# Designing a minibinder against a major tropism determinant N-terminal domain

The target is a Pseudoalteromonas protein containing a major tropism determinant N-terminal domain. The sequence used here may represent just one domain of it.

Target sequence: MGRKIQFRRGPEAERLQTVLANGEPGWSPETEQLFIGDGQTLGGQPLSMGRYKVISTDTQAAIGGKYMFNAGCKLHLPDNVPEGSQIQFNVLTSANLNANNKAKIIAPAGKSLRKDGETGTEYHTSLIINRTAIYVNSEWEIL

The binder is a helical miniprotein of 86 residues.

Starting sequence: QRLDFERLIAIAAEFASDPNGRKLYNDAKSIHERAQRLPALEARFRELFSRRGVRVERAFRRGDREATLEAIDDVLDRAQDILDAQ

Computed backbone of the complex, before any changes:
């Protein structure tokens, strides 16, 4: 009979307003992510990428999150993230995207994103693709 | 070389065996039909192709399938925006 160890957990909204102590782990049931505190960062730093989460409605991305578009909707990139933060996304064939129904990646208000050397506030696609957004030089870049 | 809807459709047709290419071909045809019913927008589409069509042609001539498909998708996104503003 093994011993059960459970990490601190709670709603994602509470995590985002909590500074985890240095070395304190936290679990977000909503995003299925593991975090560790540095004593300074609201919400802690993500340690686990988790599973890809299927999305069909507008969604706020979490640092280190992985998302699968199954419909045309918006994925909002988080603001105030450390350099090197990553978010992965892909488009499922079943999403049936087209020119009128696109997956959209949205930069935080007042921030930009870059793709293929061009800067803007949104990236739209109807294609079946797999991409990573990385926060570098104070903006999100889609690779 | 000047891009227009007919040229864009022809380029997309070269990739019809690829699901993304087939999707872009269908979208380009649909947008073209709508654009033909709105002659007042002709100058806007000409400007769009002048600004963004070079990337499509360059990627296509280079044989770069992925870059070609992404460039077409970008052009069609902008064309859809023009139509939606009506």
């Amino acid at each position: 009979m093994g011993r059960k160890i459970q990490f601190r957990r709670g709603p994602e909204a509470e995590r985002l307003q909590t500074v985890l102590a240095n070395g304190e782990p936290g679990w977000s049931p909503e995003t299925e992510q593991l975090f560790i505190g540095d004593g300074q960062t609201l919400g802690g730093q993500p340690l686990s990428m988790g599973r890809y989460k299927v999305i069909s409605t507008d969604t706020q991305a979490a640092i280190g999150g992985k998302y699968m578009f199954n419909a045309g909707c918006k994925l909002h990139l988080p603001d105030n993230v450390p350099e090197g933060s990553q978010i992965q996304f892909n488009v499922l064939t079943s999403a049936n995207l087209n020119a009128n129904n696109k997956a959209k990646i949205i930069a935080p208000a007042g921030k930009s994103l870059r793709k293929d050397g061009e800067t803007g506030t949104e990236y739209h696609t109807s294609l079946i693709i797999n991409r990573t957004a990385i926060y570098v030089n104070s903006e999100w870049e889609i690779l | 070389q000047r891009l227009d809807f007919e040229r864009l459709i022809a380029i997309a047709a070269e990739f019809a065996s690829d699901p993304n290419g087939r999707k872009l071909y269908n979208d380009a045809k649909s947008i073209h039909e709508r654009a033909q019913r709105l002659p007042a927008l002709e100058a806007r589409f000409r400007e769009l192709f002048s600004r963004r069509g070079v990337r499509v042609e360059r990627a296509f001539r280079r044989g770069d399938r992925e870059a070609t498909l992404e460039a077409i998708d970008d052009v069609l996104d902008r064309a859809q925006d023009i139509l939606d503003a009506q």

The site on the target is largely made of loops, running through N96 to K102 and S126 to I128. Nearby strands supply Y123, H124 and T125, and the charged residues K115, D116, E118 and R131 lie alongside. The binder faces this surface with helices 2 and 4, while helix 3 reaches the target's E118.

All structures and binding effects here are model predictions, and experiments might show something different. Each mutant is built on the incumbent, meaning the best design so far, and is compared with it. Mutations are always in the binder.

## Helix 4 along the target's H124 to L127

R78G removes a helix 4 arginine that only grazes the target's H124. Predicted binding is essentially unchanged, and the mutation is not kept. The glycine makes no lasting contact with the target, so the arginine's light touch probably contributes little.

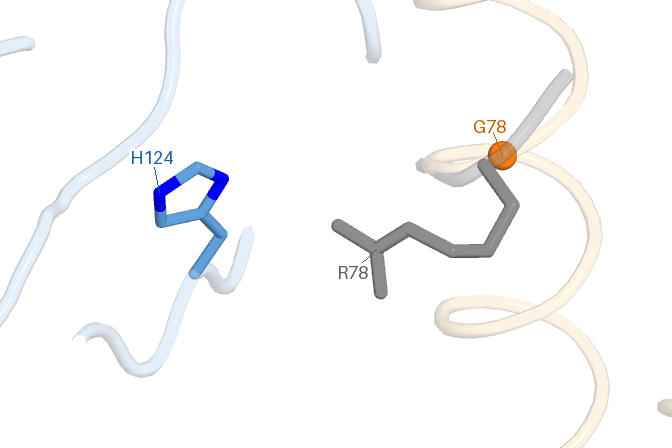
R78G beside the target's H124, with the old side chain in gray, the new one in orange and target residues in blue. Dashes in these pictures mark polar contacts in a single prediction; the text follows the consensus of the predictions, so the two can differ.

L69F replaces another helix 4 residue, a leucine that just brushes the target's L127. Predicted binding is stronger, and this mutant becomes the incumbent. F69 packs against that leucine, and the neighbouring binder residue E70 now does too. The aromatic ring probably fills space that the smaller side chain leaves open. Covering an exposed hydrophobic group in this way shields it from water and adds van der Waals contact.

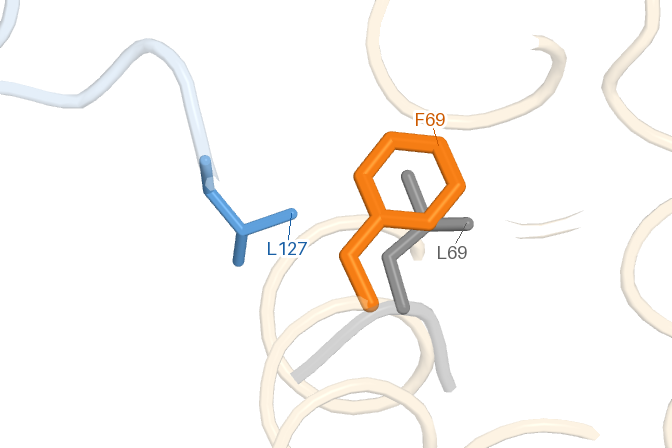
Close-up of L69F with the target's L127.

## The loop at the target's L127 and I128

N20W alters a helix 2 asparagine that packs on the target's L127 and I128 and hydrogen bonds to the backbone of I128. The mutant has far weaker predicted binding and is dropped. No reliable bound arrangement emerges, so its contacts cannot be read. A plausible inference is that the bulky indole cannot fit where a small amide sits against the main chain.

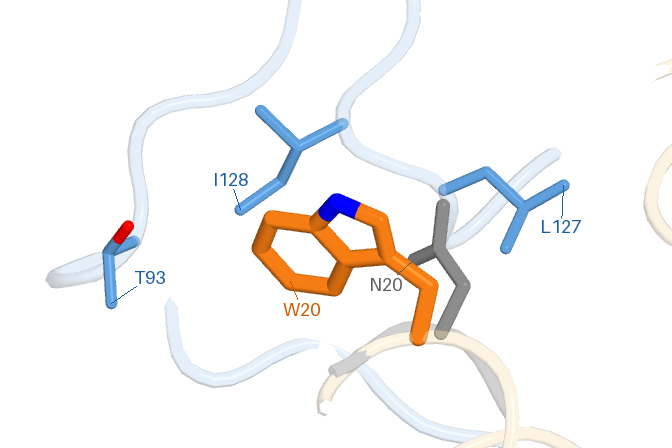
N20W shown with target residues T93, L127 and I128.

N20E puts a glutamate in place of the same asparagine, with its packing and its bond to the target's I128 backbone. Again predicted binding is much weaker, and the model cannot place the binder with confidence. Glutamate is longer, is charged and lacks the amide's hydrogen bond donor. Any of these differences could matter beside a hydrophobic loop, and this mutant does not separate them.

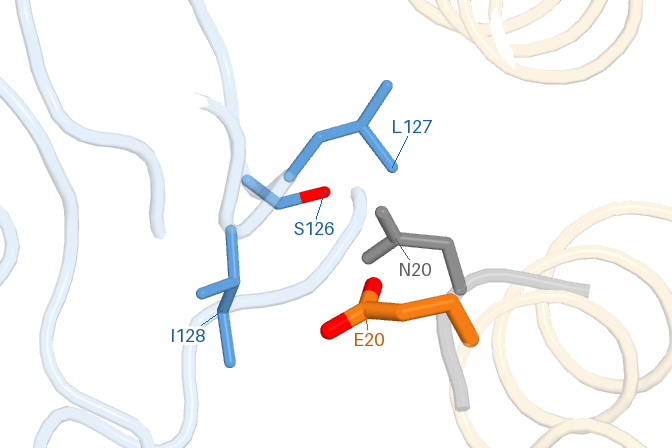
N20E next to the target's S126, L127 and I128.

D73I changes a well-connected aspartate on helix 4. It forms a salt bridge with the target's K102, hydrogen bonds to T125 and to both the side chain and backbone of S126, and packs on L127. Predicted binding is far weaker, so D73 stays. The mutant has no dependable docked position. Isoleucine could in principle pack on a leucine, but it offers neither charge nor hydrogen bonding, which likely leaves the target's polar groups without a partner.

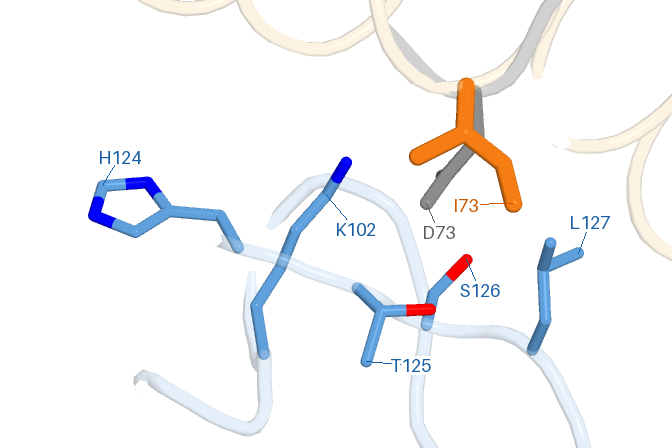
D73I, laid onto the earlier design's pose, with target residues K102, H124, T125, S126 and L127.

## Helix 2 and the charged flank of helix 4

R34F swaps an arginine on helix 2 that makes only glancing contact with the target's N100. There is no appreciable change in predicted binding, and the incumbent stands. The phenylalanine finds no steady partner. Elsewhere, binder E66 gains packing on the target's I129, while binder D73 loses hydrogen bonds to the target's T125 and S126. An aromatic ring seems to offer little when it has no surface to lie against.

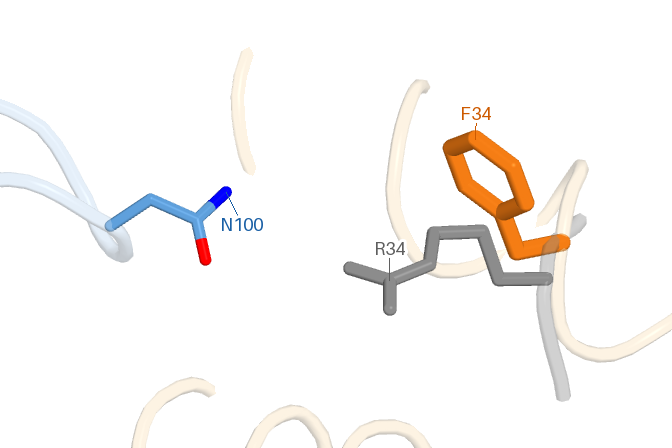
Close-up of R34F with the target's N100.

D27I replaces a helix 2 aspartate that rests on the target's N98 and A99 and hydrogen bonds to the A99 backbone. Predicted binding is weaker, and the mutation is discarded. The isoleucine still packs on both residues but cannot make the hydrogen bond. Packing alone thus appears insufficient here, perhaps because the exposed main chain of the loop needs a well-placed polar partner.

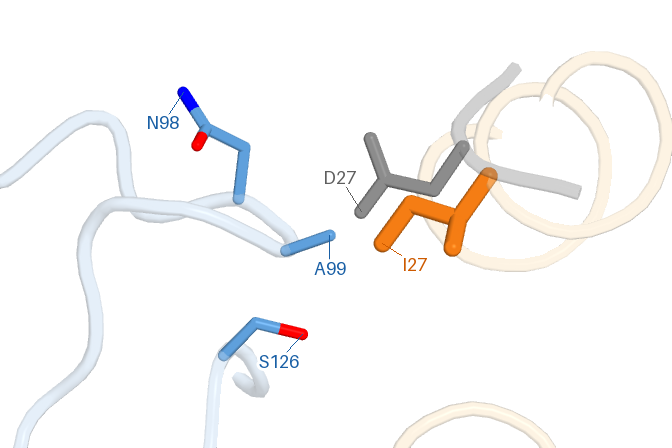
D27I alongside the target's N98, A99 and S126.

E70K reverses the charge of a helix 4 glutamate that forms a salt bridge with the target's R131, hydrogen bonds to Y123 and packs on L127. Predicted binding stays about the same, so the incumbent is retained. The lysine packs on the target's I129 and R131, despite sharing the arginine's charge. Binder E66 and F69 also gain packing on I129. Against this, binder D74 comes near the like-charged D116 of the target, binder R55 loses its salt bridge, and binder D73 loses some hydrogen bonding. The gains may offset the losses, and a negative charge at position 70 does not seem essential.

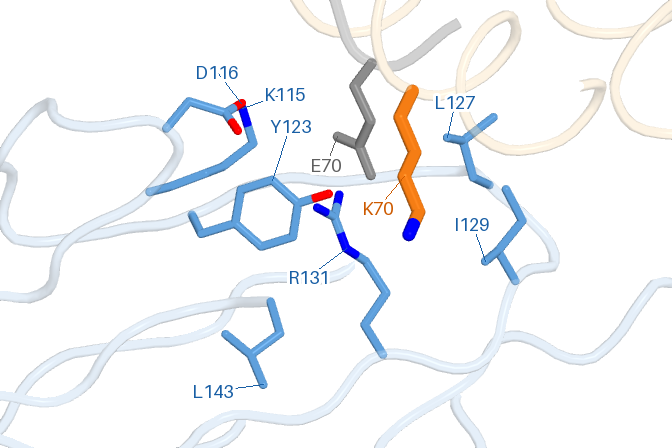
E70K among target residues K115, D116, Y123, L127, I129, R131 and L143.

E70P exchanges that same glutamate, partner to the target's Y123, L127 and R131, for proline. This time predicted binding is weaker, and the mutant is set aside. Proline packs on the target's I129, but binder F69 no longer packs on L127. Also lost are the salt bridge from binder R55 to target E118 and the hydrogen bond from binder D73 to target T125. Since lysine is tolerated, the cause is probably not the missing charge alone. Proline lacks a backbone NH and may distort helix 4, displacing its neighbours.

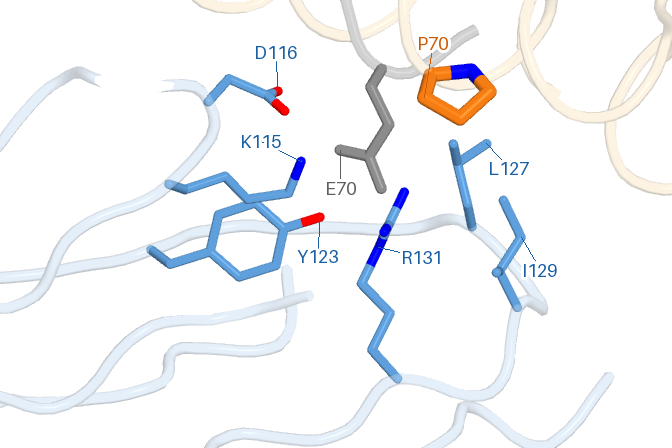
E70P with the target's K115, D116, Y123, L127, I129 and R131.

## Side-chain length against the target's loops

D27E lengthens by one methylene the aspartate that packs on the target's N98 and A99 and bonds to the A99 backbone. The result is weaker predicted binding, and D27 remains. The glutamate keeps those contacts, and binder Q80 gains packing on the target's A99 and N100. However, the binder loses R52's salt bridge to target E118, D73's hydrogen bond to target T125 and D77's to target H124. The longer side chain may hold its own bond only by shifting the binder. Together with the isoleucine result, this suggests that position 27 needs both polarity and short reach.

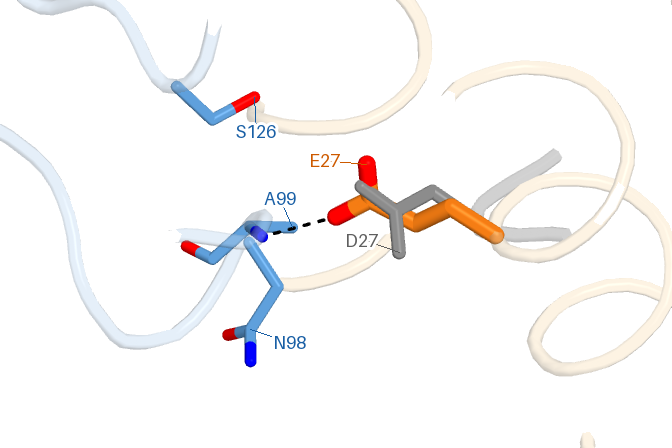
D27E facing the target's N98, A99 and S126.

N20G strips away the side chain that lies on the target's L127 and I128 and bonds to the I128 backbone. Predicted binding becomes far weaker, so the incumbent holds. The model settles on no trustworthy complex. Glycine adds neither bulk nor charge, so crowding and charge cannot be the whole story at this position. The asparagine itself seems to supply something necessary.

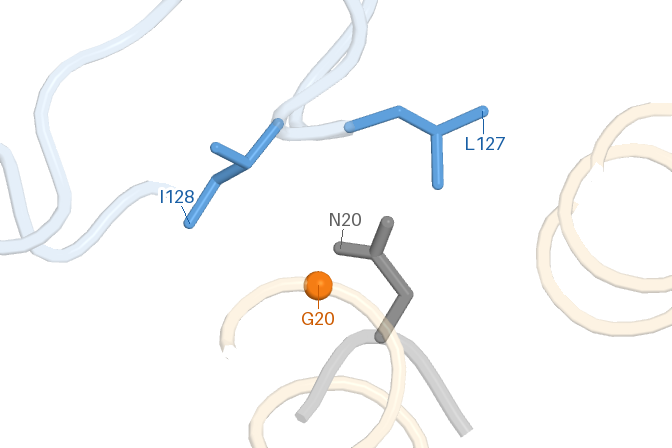
Close-up of N20G with the target's L127 and I128.

N20Q keeps the amide that contacts the target's L127 and I128 but sets it one carbon farther out. Predicted binding is much weaker, and the mutation is not adopted. Glutamine reproduces both the packing and the backbone hydrogen bond. Binder K23 rearranges, giving up its bond to the target's L97 backbone and its packing on S126 for a bond to the S126 backbone. These modest changes do not explain so large a loss. All the substitutions at position 20 are consistent with a need for asparagine's particular length and chemistry.

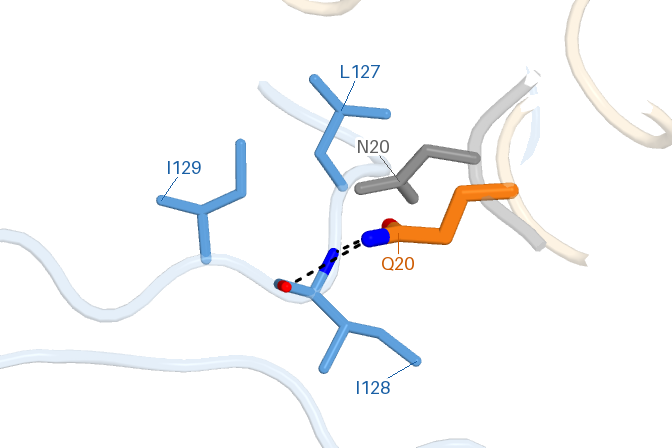
N20Q shown against the target's L127, I128 and I129.

## The target's E118 and the loop around A99

R55V removes a helix 3 arginine that forms a salt bridge with the target's E118. Predicted binding hardly moves, and the incumbent is unchanged. Valine makes no steady contact, so this bridge appears dispensable. Salt bridges at an interface's edge often yield little because water solvates both charges well, and here binder R52 also pairs with the same glutamate.

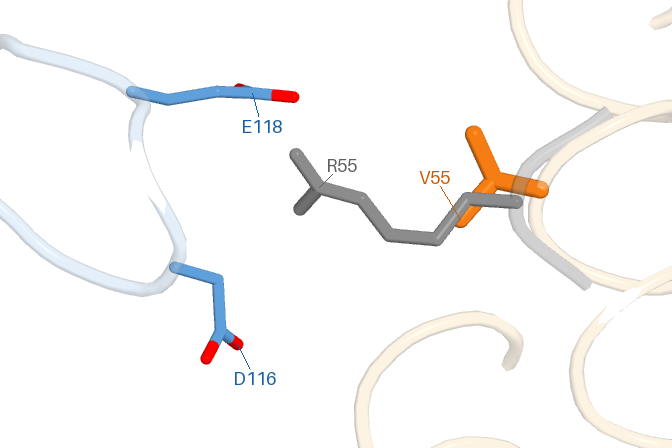
R55V near the target's D116 and E118.

D84N converts an aspartate near the end of helix 4, which has no stable target contact, into its amide. Predicted binding comes out stronger, and the new incumbent carries L69F+D84N. N84 hydrogen bonds to the target's N100, and binder Q80 gains packing on that residue. An amide can both donate and accept hydrogen bonds, and it is cheaper to take out of water than a carboxylate. That probably makes it a better partner for a neutral asparagine.

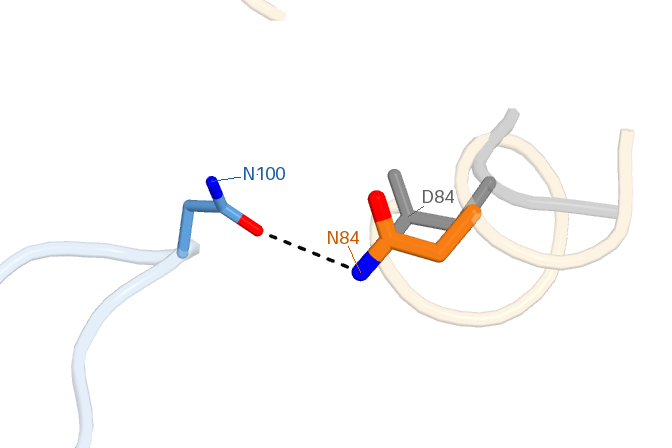
Close-up of D84N with the target's N100.

I31L rearranges the branching of a helix 2 side chain that lightly touches the target's A99. Weaker predicted binding follows, and I31 is kept. Leucine touches that alanine just as lightly, so the contacts do not account for the result. An effect on packing between the binder's own helices is possible but unconfirmed.

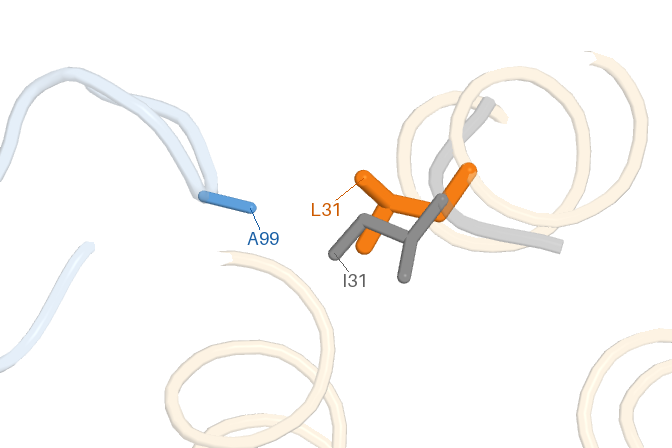
I31L beside the target's A99.

## Around the target's K102, and the binder's periphery

D77G removes a helix 4 aspartate that packs on the target's K102 and H124, with a salt bridge to the first and a hydrogen bond to the second. Predicted binding is stronger, making L69F+D77G+D84N the incumbent. The glycine only skims the target's A99 and K102. Binder K23 gains packing on the target's I128 and binder E70 on Y123, while binder D73 loses its bond to T125. The contacts give no clear explanation. One possibility is that removing the side chain lets the helices settle more closely, while D73 still satisfies the target's lysine.

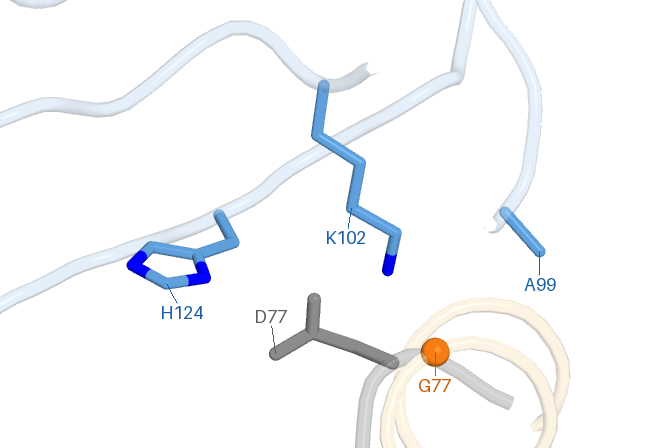
D77G with target residues A99, K102 and H124.

D4S changes a loop residue near the binder's N-terminus that has no regular contact with the target. Predicted binding is much the same, and the mutation is not carried forward. Serine likewise makes no steady contact. Binder K23 loses its packing on the target's I128, which suggests that this contact matters little by itself.

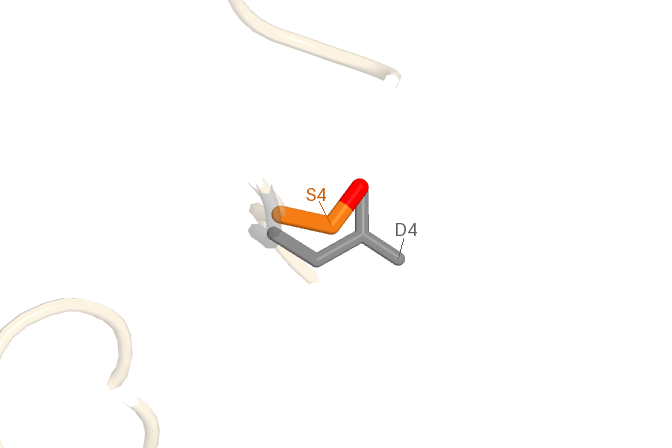
Close-up of D4S, with no target residue near enough to be drawn.

D73T replaces the aspartate that, in this incumbent, forms a salt bridge with the target's K102, hydrogen bonds to S126 and packs on L127. Its backbone also bonds to K102. The mutant's predicted binding is far weaker, and it is dropped. No confident bound structure is found. Threonine is polar, but it is uncharged and, like isoleucine, branched at the beta carbon. Both results point to a need for the carboxylate, though poor helix propensity or fit may contribute.

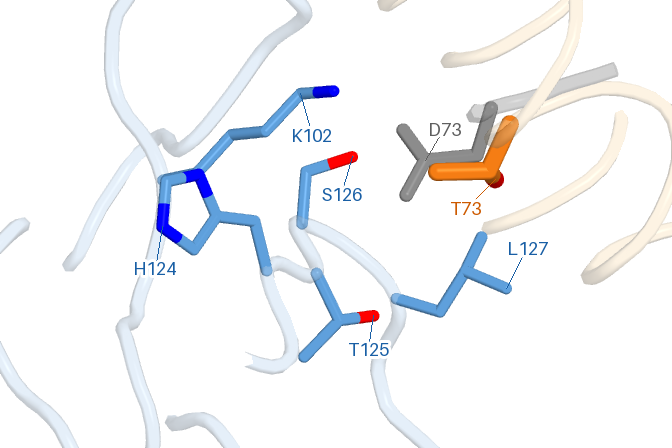
D73T shown with the target's K102, H124, T125, S126 and L127.

S30R puts a long, positive side chain in place of a helix 2 serine that makes no steady target contact. It leaves predicted binding about level, and the incumbent stays. The arginine reaches the target's N98, A99 and N100 but merely brushes them. This neutral stretch offers no opposite charge, so a flexible arginine probably has little to hold it there.

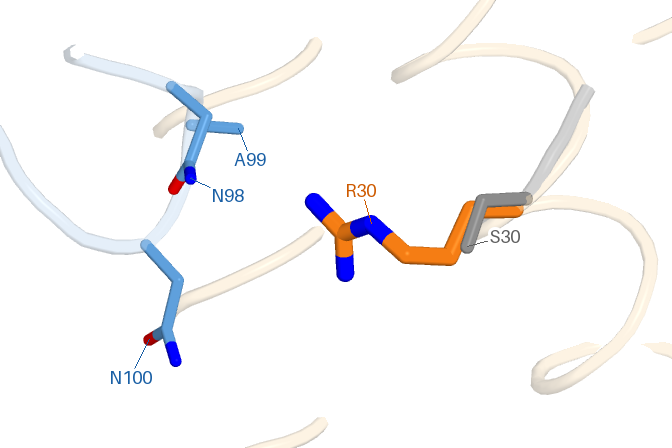
S30R next to the target's N98, A99 and N100.

## What this target wants from a binder

The best design is L69F+D77G+D84N. Its predicted binding is far stronger than that of the starting design, and its interface is modelled with confidence.

Final sequence: QRLDFERLIAIAAEFASDPNGRKLYNDAKSIHERAQRLPALEARFRELFSRRGVRVERAFRRGDREATFEAIDDVLGRAQDILNAQ

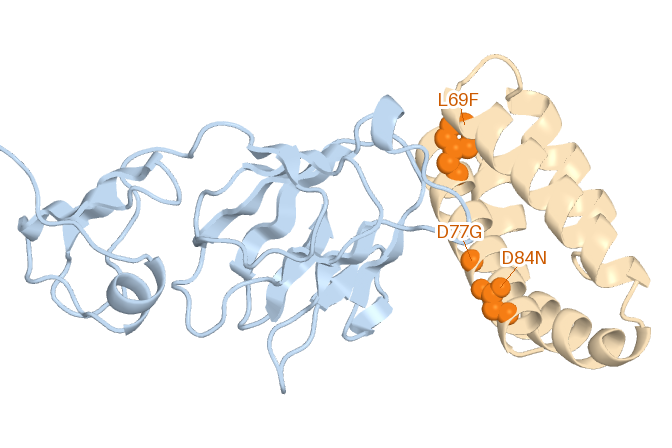
The whole final complex, with the target in pale blue, the binder in pale orange and side chains that differ from the start as orange spheres.

The predictions favor short polar side chains placed exactly against the target's loops. Binder N20 bonds to the backbone of target I128, and binder D73 links the target's K102 and S126. Every replacement tried at either position gives far weaker predicted binding. Binder D27, bonded to the backbone of target A99, is also preferred over a longer or a hydrophobic residue.

Around these anchors, the predictions favor covering the target's L127, with an aromatic ring at binder position 69 joining the packing from N20, L24, E70 and D73. They also favor a neutral amide at position 84 facing the target's N100, glycine over aspartate at 77, and isoleucine over leucine at 31. Binder K23, L24, R52 and Q80 contact the target, but no mutant tests them directly.

The changes to avoid are lengthening the anchors, even conservatively, removing their polar groups, and putting proline at position 70 in helix 4. The salt bridges from binder positions 55 and 70 appear negotiable, and the substitutions tried at peripheral positions 4, 30, 34 and 78 bring no predicted gain.